A lone cysteine sits on one of this target's helices, flanked by small, greasy residues and, further out, by acidic ones. It belongs to MmyA, an acyl carrier protein from Actinomycetes, one of the small proteins that ferry growing acyl chains between enzymes. The binder is an antibody Fv, with a heavy chain (H:) and a light chain (L:). Nobody made or tested any of these binders: the structures and the verdicts on binding are all computed.

Target: MTESTVARIIAIICEHFDTGDTEVSAATDFESLEFDSLVLVELAVILTREFGVEVTDDELADGRTIGEAAAVVARKSTALAR

Starting binder: VH: EVQLVESGGGLVQPGRSLRLSCAASGFTFSDYFMHWVRQVPGKGLEWVSGITDKGKPIGYVKSVKGRFTISRDNAKNSLYLQMNSLRAEDTALYYCVKLGSDLWDGEDGDSWGQGTLVTVSS VL: DIQMTQSPSTLSASVGDRVTITCRASQSVADLLAWYQQKPGKAPKFLIYKASTLQRGTPSRFSGSGDGTEFSLTISSLQPDDFATYYCLEAWSVPQTFGQGTKVEIK

Modelled complex:
Amino acid sequence: MTESTVARIIAIICEHFDTGDTEVSAATDFESLEFDSLVLVELAVILTREFGVEVTDDELADGRTIGEAAAVVARKSTALAR
Amino acid sequence: EVQLVESGGGLVQPGRSLRLSCAASGFTFSDYFMHWVRQVPGKGLEWVSGITDKGKPIGYVKSVKGRFTISRDNAKNSLYLQMNSLRAEDTALYYCVKLGSDLWDGEDGDSWGQGTLVTVSS
Amino acid sequence: DIQMTQSPSTLSASVGDRVTITCRASQSVADLLAWYQQKPGKAPKFLIYKASTLQRGTPSRFSGSGDGTEFSLTISSLQPDDFATYYCLEAWSVPQTFGQGTKVEIK
């Protein structure tokens, strides 16, 4: 994970979704943001567009955190650059 | 050259309010998360609060939650900290920081101002 | 909140020494760990991010390692400019947490 990838995902989430009063960090899981399966599909589409790598809703599901999502993006971005 | 210049510190009595300002220049302010970090003279560093590039607070340290409000005005390249109900333990040098939240380009890293001193004393 | 424990609190060393400072997190912070240098009367200076990536302008004698809960900052050959206080910072959670600092002093 990188700081810039985490920060970019936080910015995307805060811009495109209602986070309510929930504090948002790498430790925040998507369930605590009340992201249901439709929201995770939407987020996956936005992340795919923004980072140029495929991100799926399955990779964001089941108690995953923003930090874990950033790791997926960073690993796929590094592989693509090769 | 990145410059962050804090202002608004001073000596105040407990229970009063202060508003800190930070004027930013030398970078595209609206692209970056911004933070306040404080340091009691002779002591360590404490993260106080952060805010997204679009003006959404990301959180506050527990001791200031409910009393302090972070905000920004991207048109004025300015970061703010409204500090209400000040306590003696809020006495510190307050830094304006572009801290590890680069949304677009990680090459610039962090930049820190020189700080503005807040003293809360009877 | 995550607790960050730095050790040692103070370290006496000579120019040319290899110096290692450690940080321990109370829970995993993955690699979201930064290192800062601060000299008296000055703002902190950013040295390392993502545990091991040198910030542009950080001398190559500095290196960082670790992942999860255990992290180290190493200066391979201490220079006069390196006598300072060093802080780690975790950026995994809110609030973000600094270690209490390690003062590196001339022996």

Binder residues are numbered straight along each chain, not by an antibody scheme. The cysteine is C14. In the starting model, H:F33 packed against A7, I10 and A11 on the same helix, while H:K56 lay over C14 and hydrogen-bonded to T19 and the backbone of G20. H:K65 paired its charge with E23. On the light chain, L:L32 rested on E3, L:V94 on E23 and S25, and L:W92 covered A26, A27 and G67 while its backbone bonded to S25, A26 and A27.

That was the first template. Each mutant below was compared with the template of the moment, which changed only when a mutant was predicted to beat it.

### H:I58->W

By the model's reckoning, the H:I58->W mutant was a weaker binder than the template. I58, in CDR-H2, had only light contact with I10, E23 and V24. With tryptophan there, the model gave no dependable arrangement to read contacts from. Tryptophan is much bulkier than isoleucine, so crowding is a fair guess. I58 stayed.

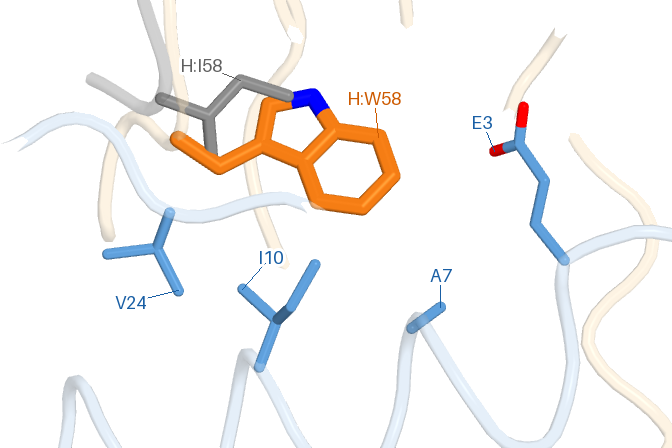
Close-up of H:I58->W near target residues E3, A7, I10 and V24, with the old side chain in gray, the new one in orange and the target in blue. The close-ups each come from a single predicted structure, whose polar contacts are dashed; the text counts only contacts that most of the models share.

### L:D31->I

Let's talk about L:D31->I. It was predicted to hurt binding to the target. D31, in CDR-L1, had no lasting contact with the target, and the isoleucine version came back without a trustworthy pose. The contacts therefore don't explain the drop, though trading a charged side chain for a greasy one may have been unwelcome there. The template kept D31.

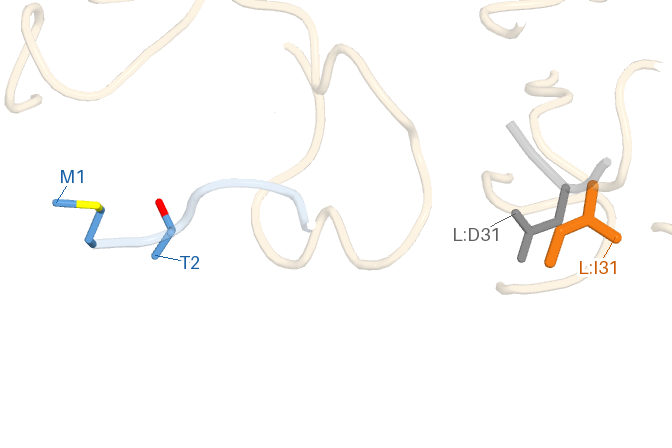
Close-up of L:D31->I with target residues M1 and T2.

### H:L103->Y

The H:L103->Y mutant, set against the template, was predicted to be a much weaker binder of the target. L103 sits in CDR-H3, where it just brushed A7. The model could not place the tyrosine mutant reliably. Tyrosine's ring is bulkier than leucine's side chain, and the spot may not have had room for it. Leucine was retained.

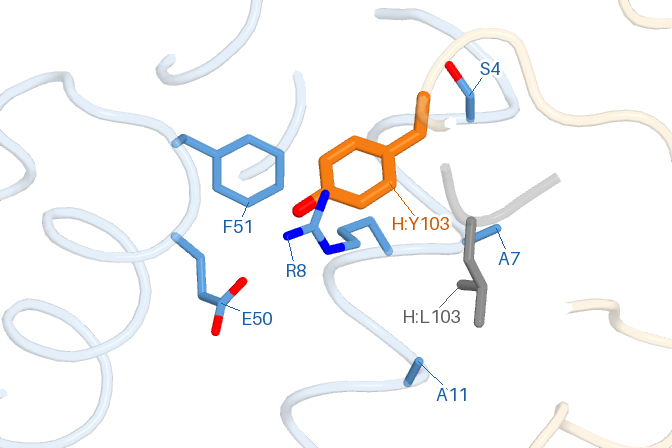
Close-up of H:L103->Y, with the mutant laid onto the earlier design's pose and target residues including A7, R8 and A11.

### H:L103->E, L:A91->V and L:W92->S

With H:L103->E, L:A91->V and L:W92->S together, the predicted hold of the binder on the target loosened badly. L103 and L:A91 had made only glancing contacts, to A7 and to E3 and A26. W92 was the big player, packing on A26, A27 and G67. Serine is far too small to replace that surface, which may have contributed, but three swaps moved at once and the pose was unreliable, so none can be singled out. All three were dropped.

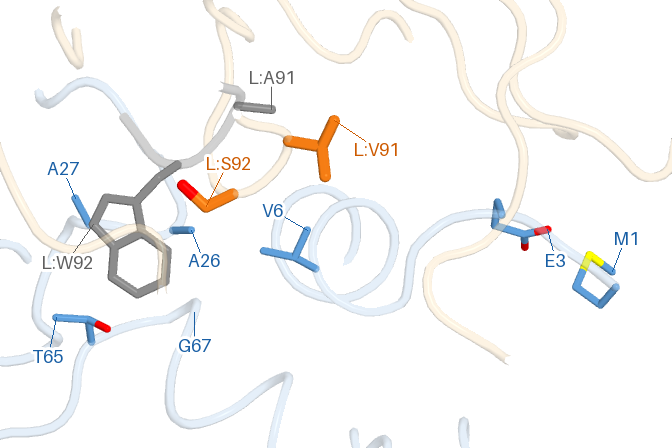
Close-up of L:W92->S and L:A91->V with target residues including E3, A26, A27 and G67.

### H:F33->R, H:G100->E and L:D31->F

If the template were edited by H:F33->R, H:G100->E and L:D31->F, it would be expected to bind the target far less strongly. F33, in CDR-H1, packed on A7, I10 and A11; G100 grazed E3; L:D31 touched nothing consistently. Arginine would put a charge against F33's nonpolar patch, a plausible problem. Still, the swaps came as a set and the modelled pose was too uncertain to apportion blame. The template was unchanged.

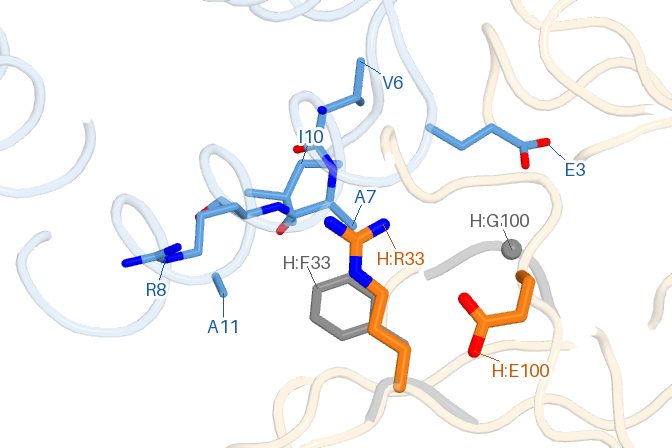
Close-up of H:F33->R and H:G100->E, with the mutant laid onto the earlier design's pose and target residues including E3, A7, I10 and A11.

### H:F33->Y

The modelled complex between the target and the H:F33->Y mutant bound much less tightly than the template. This was a single swap, and a small one: tyrosine is phenylalanine plus a hydroxyl. F33's partners A7, I10 and A11 are all nonpolar, so the added polar group probably sat badly among them. No confident placement emerged to confirm it. Phenylalanine stayed.

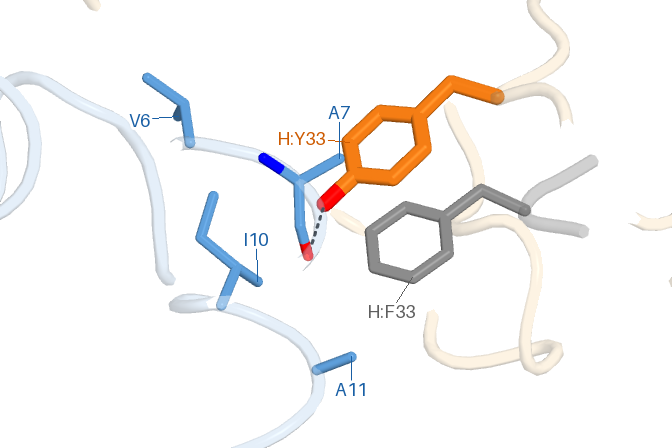
Close-up of H:F33->Y with target residues V6, A7, I10 and A11.

### L:D31->E

By the model's reckoning, the L:D31->E mutant was about as good a binder as the template. Neither the aspartate nor the glutamate made a lasting contact with the target. The swap kept the negative charge and only lengthened the side chain, which likely explains why so little changed. With no predicted gain, the template kept D31.

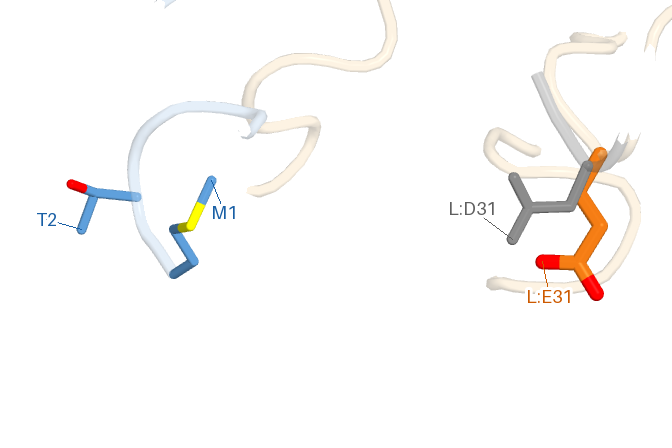
Close-up of L:D31->E with target residues M1 and T2.

### H:G59->A

Let's talk about H:G59->A. It was predicted to hurt binding to the target severely, although it adds only a methyl group. G59, in CDR-H2, passed close to E23 with slight contact. The alanine mutant had no reliable pose. Glycine has no side chain, and there may simply have been no space for one. G59 remained.

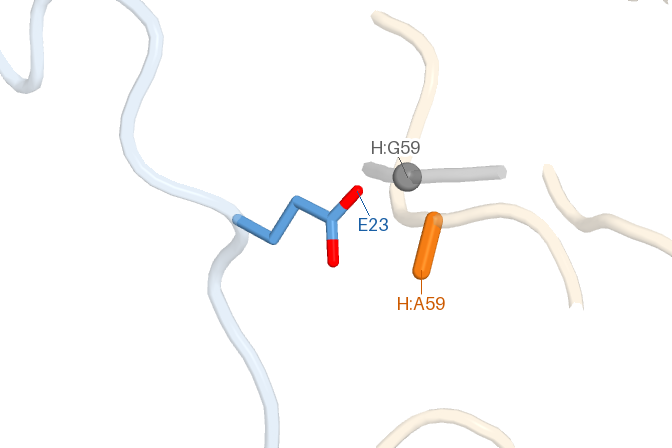
Close-up of H:G59->A with target residue E23.

### L:L32->R and L:V94->G

The L:L32->R and L:V94->G mutant, set against the template, was predicted to be a far weaker binder of the target. L32 had packed on E3, and V94 on E23 and S25. Glycine leaves no side chain to cover those last two, a likely loss. But the two swaps were made together, and without a dependable pose their effects can't be separated. Neither was kept.

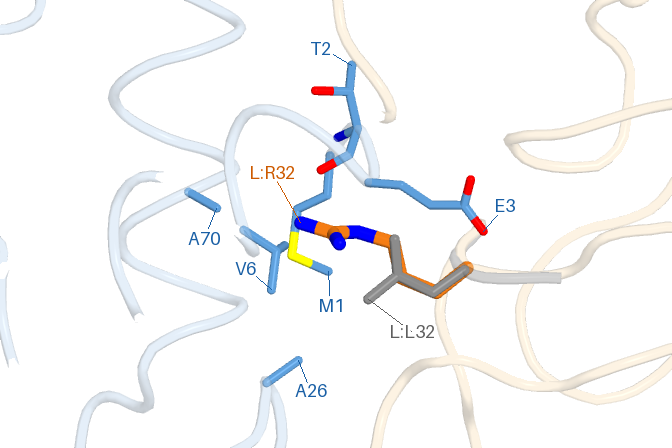
Close-up of L:L32->R, with the mutant laid onto the earlier design's pose and target residues including E3, V6 and A26.

### H:G59->E and L:D31->A

With H:G59->E and L:D31->A, the predicted hold of the binder on the target loosened greatly. G59 lay beside E23, while L:D31 had no steady partner. Glutamate brings both bulk and a second negative charge near E23, so it is a reasonable suspect; the alanine swap was never isolated, and the pose was unclear. Both were discarded.

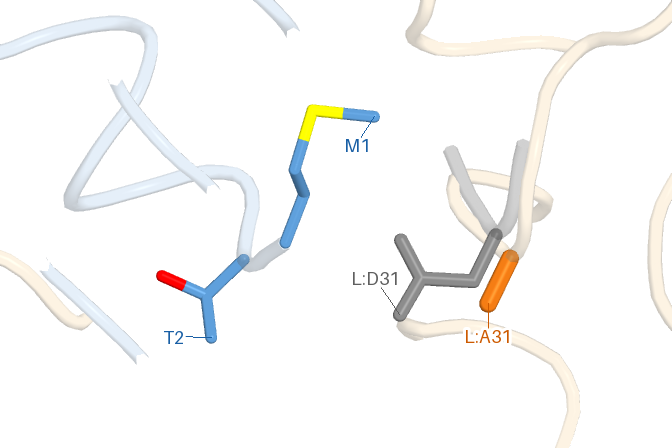
Close-up of L:D31->A, with the mutant laid onto the earlier design's pose and target residues M1 and T2.

### H:T52->V and L:A91->L

If the template were edited by H:T52->V and L:A91->L, it would be expected to bind the target more strongly. T52, in CDR-H2, had only grazed I10 and C14; V52 packed on C14. Valine replaces threonine's hydroxyl with a methyl, which probably suits the cysteine better. L91, meanwhile, lost alanine's faint contacts with E3 and A26. Elsewhere, H:K54 settled on E15 and H:K56 bonded to the backbone of T22, while H:Y60 lost its backbone bond to E23. The pair went into the new template together, so the credit is shared.

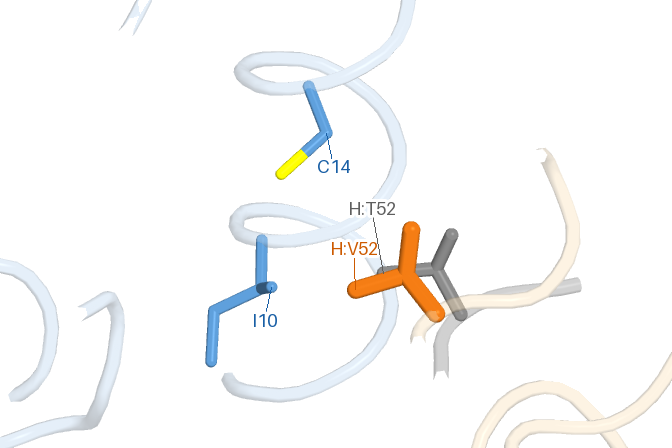
Close-up of H:T52->V with target residues I10 and C14.

### H:D53->R, H:D105->S and L:Y49->N

The modelled complex between the target and the H:D53->R, H:D105->S and L:Y49->N mutant bound far less tightly than the template. D53 had skimmed A11, D105 had skimmed T2, and L:Y49 had no lasting contact. Such thin contacts don't explain so large a drop, and the mutant's pose was not dependable. None of the three was carried forward.

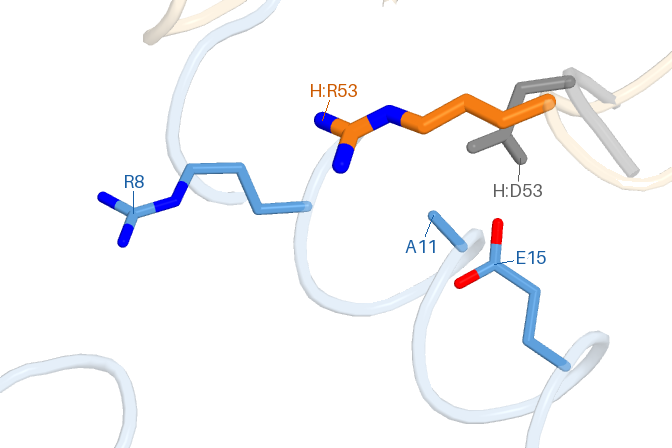
Close-up of H:D53->R with target residues R8, A11 and E15.

### L:L32->M

By the model's reckoning, the L:L32->M mutant was a stronger binder than the template. In that template, L32 packed on V6. Methionine kept V6 and added A26. Its longer, flexible, still nonpolar side chain probably helped it cover both. M32 joined the template.

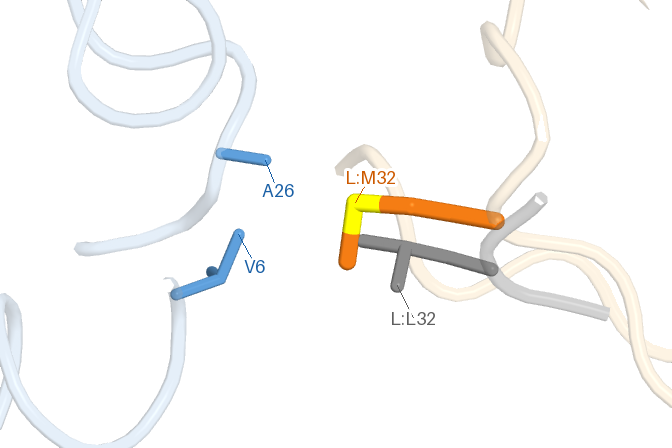
Close-up of L:L32->M with target residues V6 and A26.

### H:I58->L

Let's talk about H:I58->L. It was predicted to help binding to the target. The contacts don't say why: I58 had by now formed a backbone-to-backbone hydrogen bond with V24, and L58 showed only light touches to I10, E23 and V24. Leucine is the same size as isoleucine but branches differently, which may have eased the fit. L58 was carried forward.

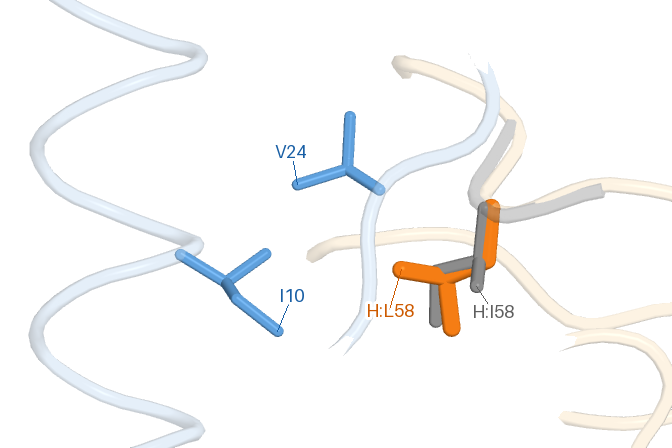
Close-up of H:I58->L with target residues I10 and V24.

### H:W104->Y, L:S93->M and L:Q96->H

The H:W104->Y, L:S93->M and L:Q96->H mutant, set against the template, was predicted to be a stronger binder of the target. Of the three, only L:S93 changed its own contacts, from brushing S25 and A27 to packing on A27. Methionine's longer, nonpolar side chain likely suits that alanine. Positions 104 and 96 had no steady contact before or after. Nearby, H:L58 now packed on V24, and L:V94 gained a backbone bond to S25. All three swaps entered the template, with their separate effects unknown.

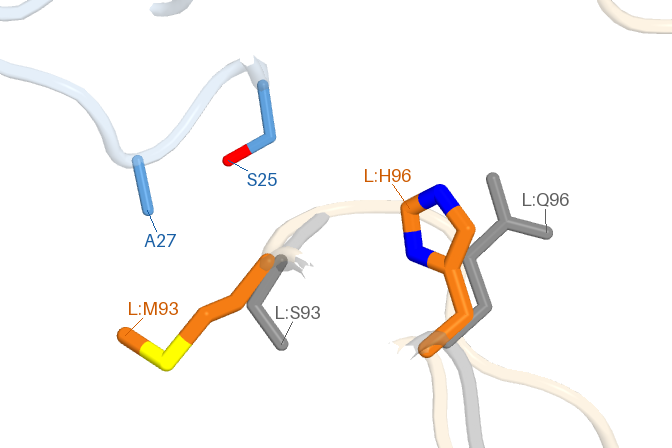
Close-up of L:S93->M and L:Q96->H with target residues S25 and A27.

### H:K56->S, H:L58->V and H:L103->F

With H:K56->S, H:L58->V and H:L103->F, the predicted hold of the binder on the target loosened drastically. K56 had covered C14 and bonded to T19 and the backbone of G20; L58 had packed on V24 and shared a backbone bond with it; L103 had packed on R8. Serine is much shorter than lysine and probably can't serve all of K56's partners. The uncertain pose leaves the other two swaps' shares open. The template stood.

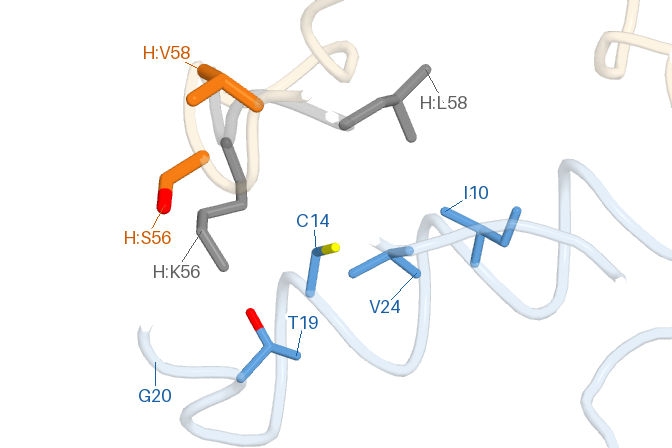
Close-up of H:K56->S and H:L58->V, with the mutant laid onto the earlier design's pose and target residues including C14, T19, G20 and V24.

### L:V94->R

If the template were edited by L:V94->R, it would be expected to bind the target far less strongly. Arginine still packed on E23 and S25, and its charge is opposite to E23's. But the backbone bond to S25 was gone, and H:L58 lost both its packing and its backbone bond with V24. Arginine is much larger than valine, so it may have pushed the neighborhood apart. V94 was kept.

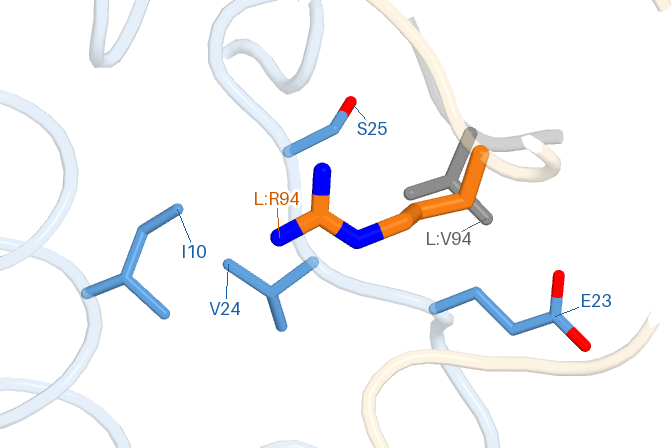
Close-up of L:V94->R with target residues I10, E23, V24 and S25.

### H:F33->V and L:V94->L

The modelled complex between the target and the H:F33->V and L:V94->L mutant bound far less tightly than the template. V33 only grazed E3 and A7, giving up F33's packing on A7, I10 and A11. L94 still packed on E23 and S25 but lacked the backbone bond to S25, and H:L58 again lost V24. The whole pose shifted. Valine is probably too small to fill phenylalanine's place, though the paired swap prevents a clean verdict. Neither was adopted.

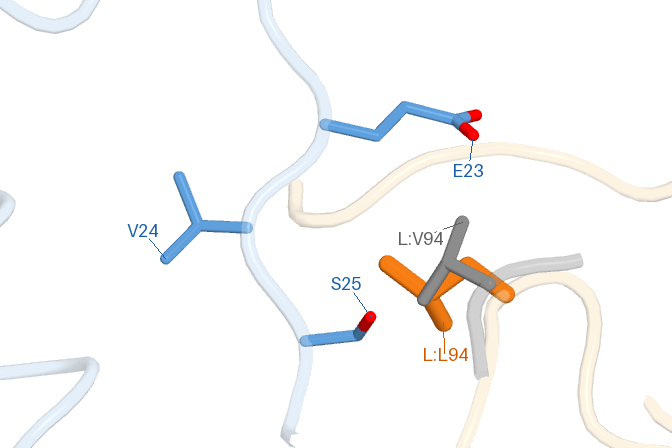
Close-up of L:V94->L with target residues E23, V24 and S25.

### The best design, and what this target wants

The best design overall was therefore the template carrying H:T52->V, H:I58->L, H:W104->Y, L:L32->M, L:A91->L, L:S93->M and L:Q96->H. It was predicted to bind far better than the starting design.

Final binder: VH: EVQLVESGGGLVQPGRSLRLSCAASGFTFSDYFMHWVRQVPGKGLEWVSGIVDKGKPLGYVKSVKGRFTISRDNAKNSLYLQMNSLRAEDTALYYCVKLGSDLYDGEDGDSWGQGTLVTVSS VL: DIQMTQSPSTLSASVGDRVTITCRASQSVADMLAWYQQKPGKAPKFLIYKASTLQRGTPSRFSGSGDGTEFSLTISSLQPDDFATYYCLELWMVPHTFGQGTKVEIK

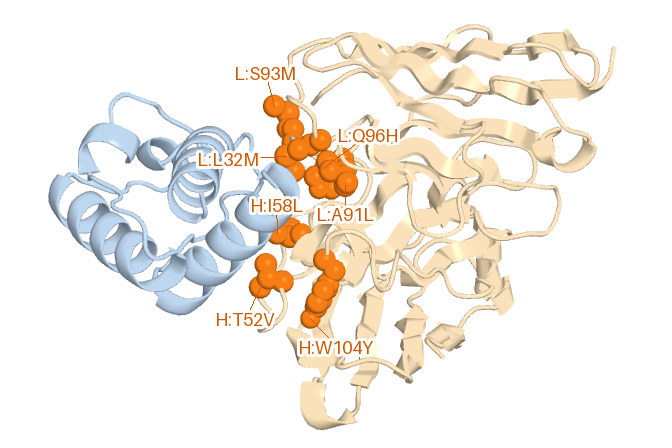
The whole final complex, with the target in pale blue, the binder in pale orange and the side chains that differ from the start as orange spheres.

The predictions favor a nonpolar center with charges at its edge. H:33 wants phenylalanine against A7, I10 and A11: tyrosine alone was predicted to be much worse, and arginine and valine fared badly in combinations. Around it, valine at H:52 covers C14, and methionine at L:32 reaches V6 and A26. Methionine at L:93 packs on A27, though it and V52 arrived with other swaps.

H:58 favors leucine; tryptophan was predicted to be worse, and valine failed only as part of a set. Valine looks right at L:94, where arginine was much worse, and glycine and leucine sat in losing combinations. L:W92 covers A26, A27 and G67 and is best left alone, although its one replacement was never isolated.

At the rim, lysines suit this target. H:K54 lies on E15, H:K65 pairs with E23, and H:K56 serves C14, T19 and G20. Only K56 was ever swapped, and not alone.

As for what to avoid, the predictions warn against any side chain at H:G59 and against an aromatic at H:L103, where tyrosine failed alone and phenylalanine in a set. At L:31 they favor keeping an acid.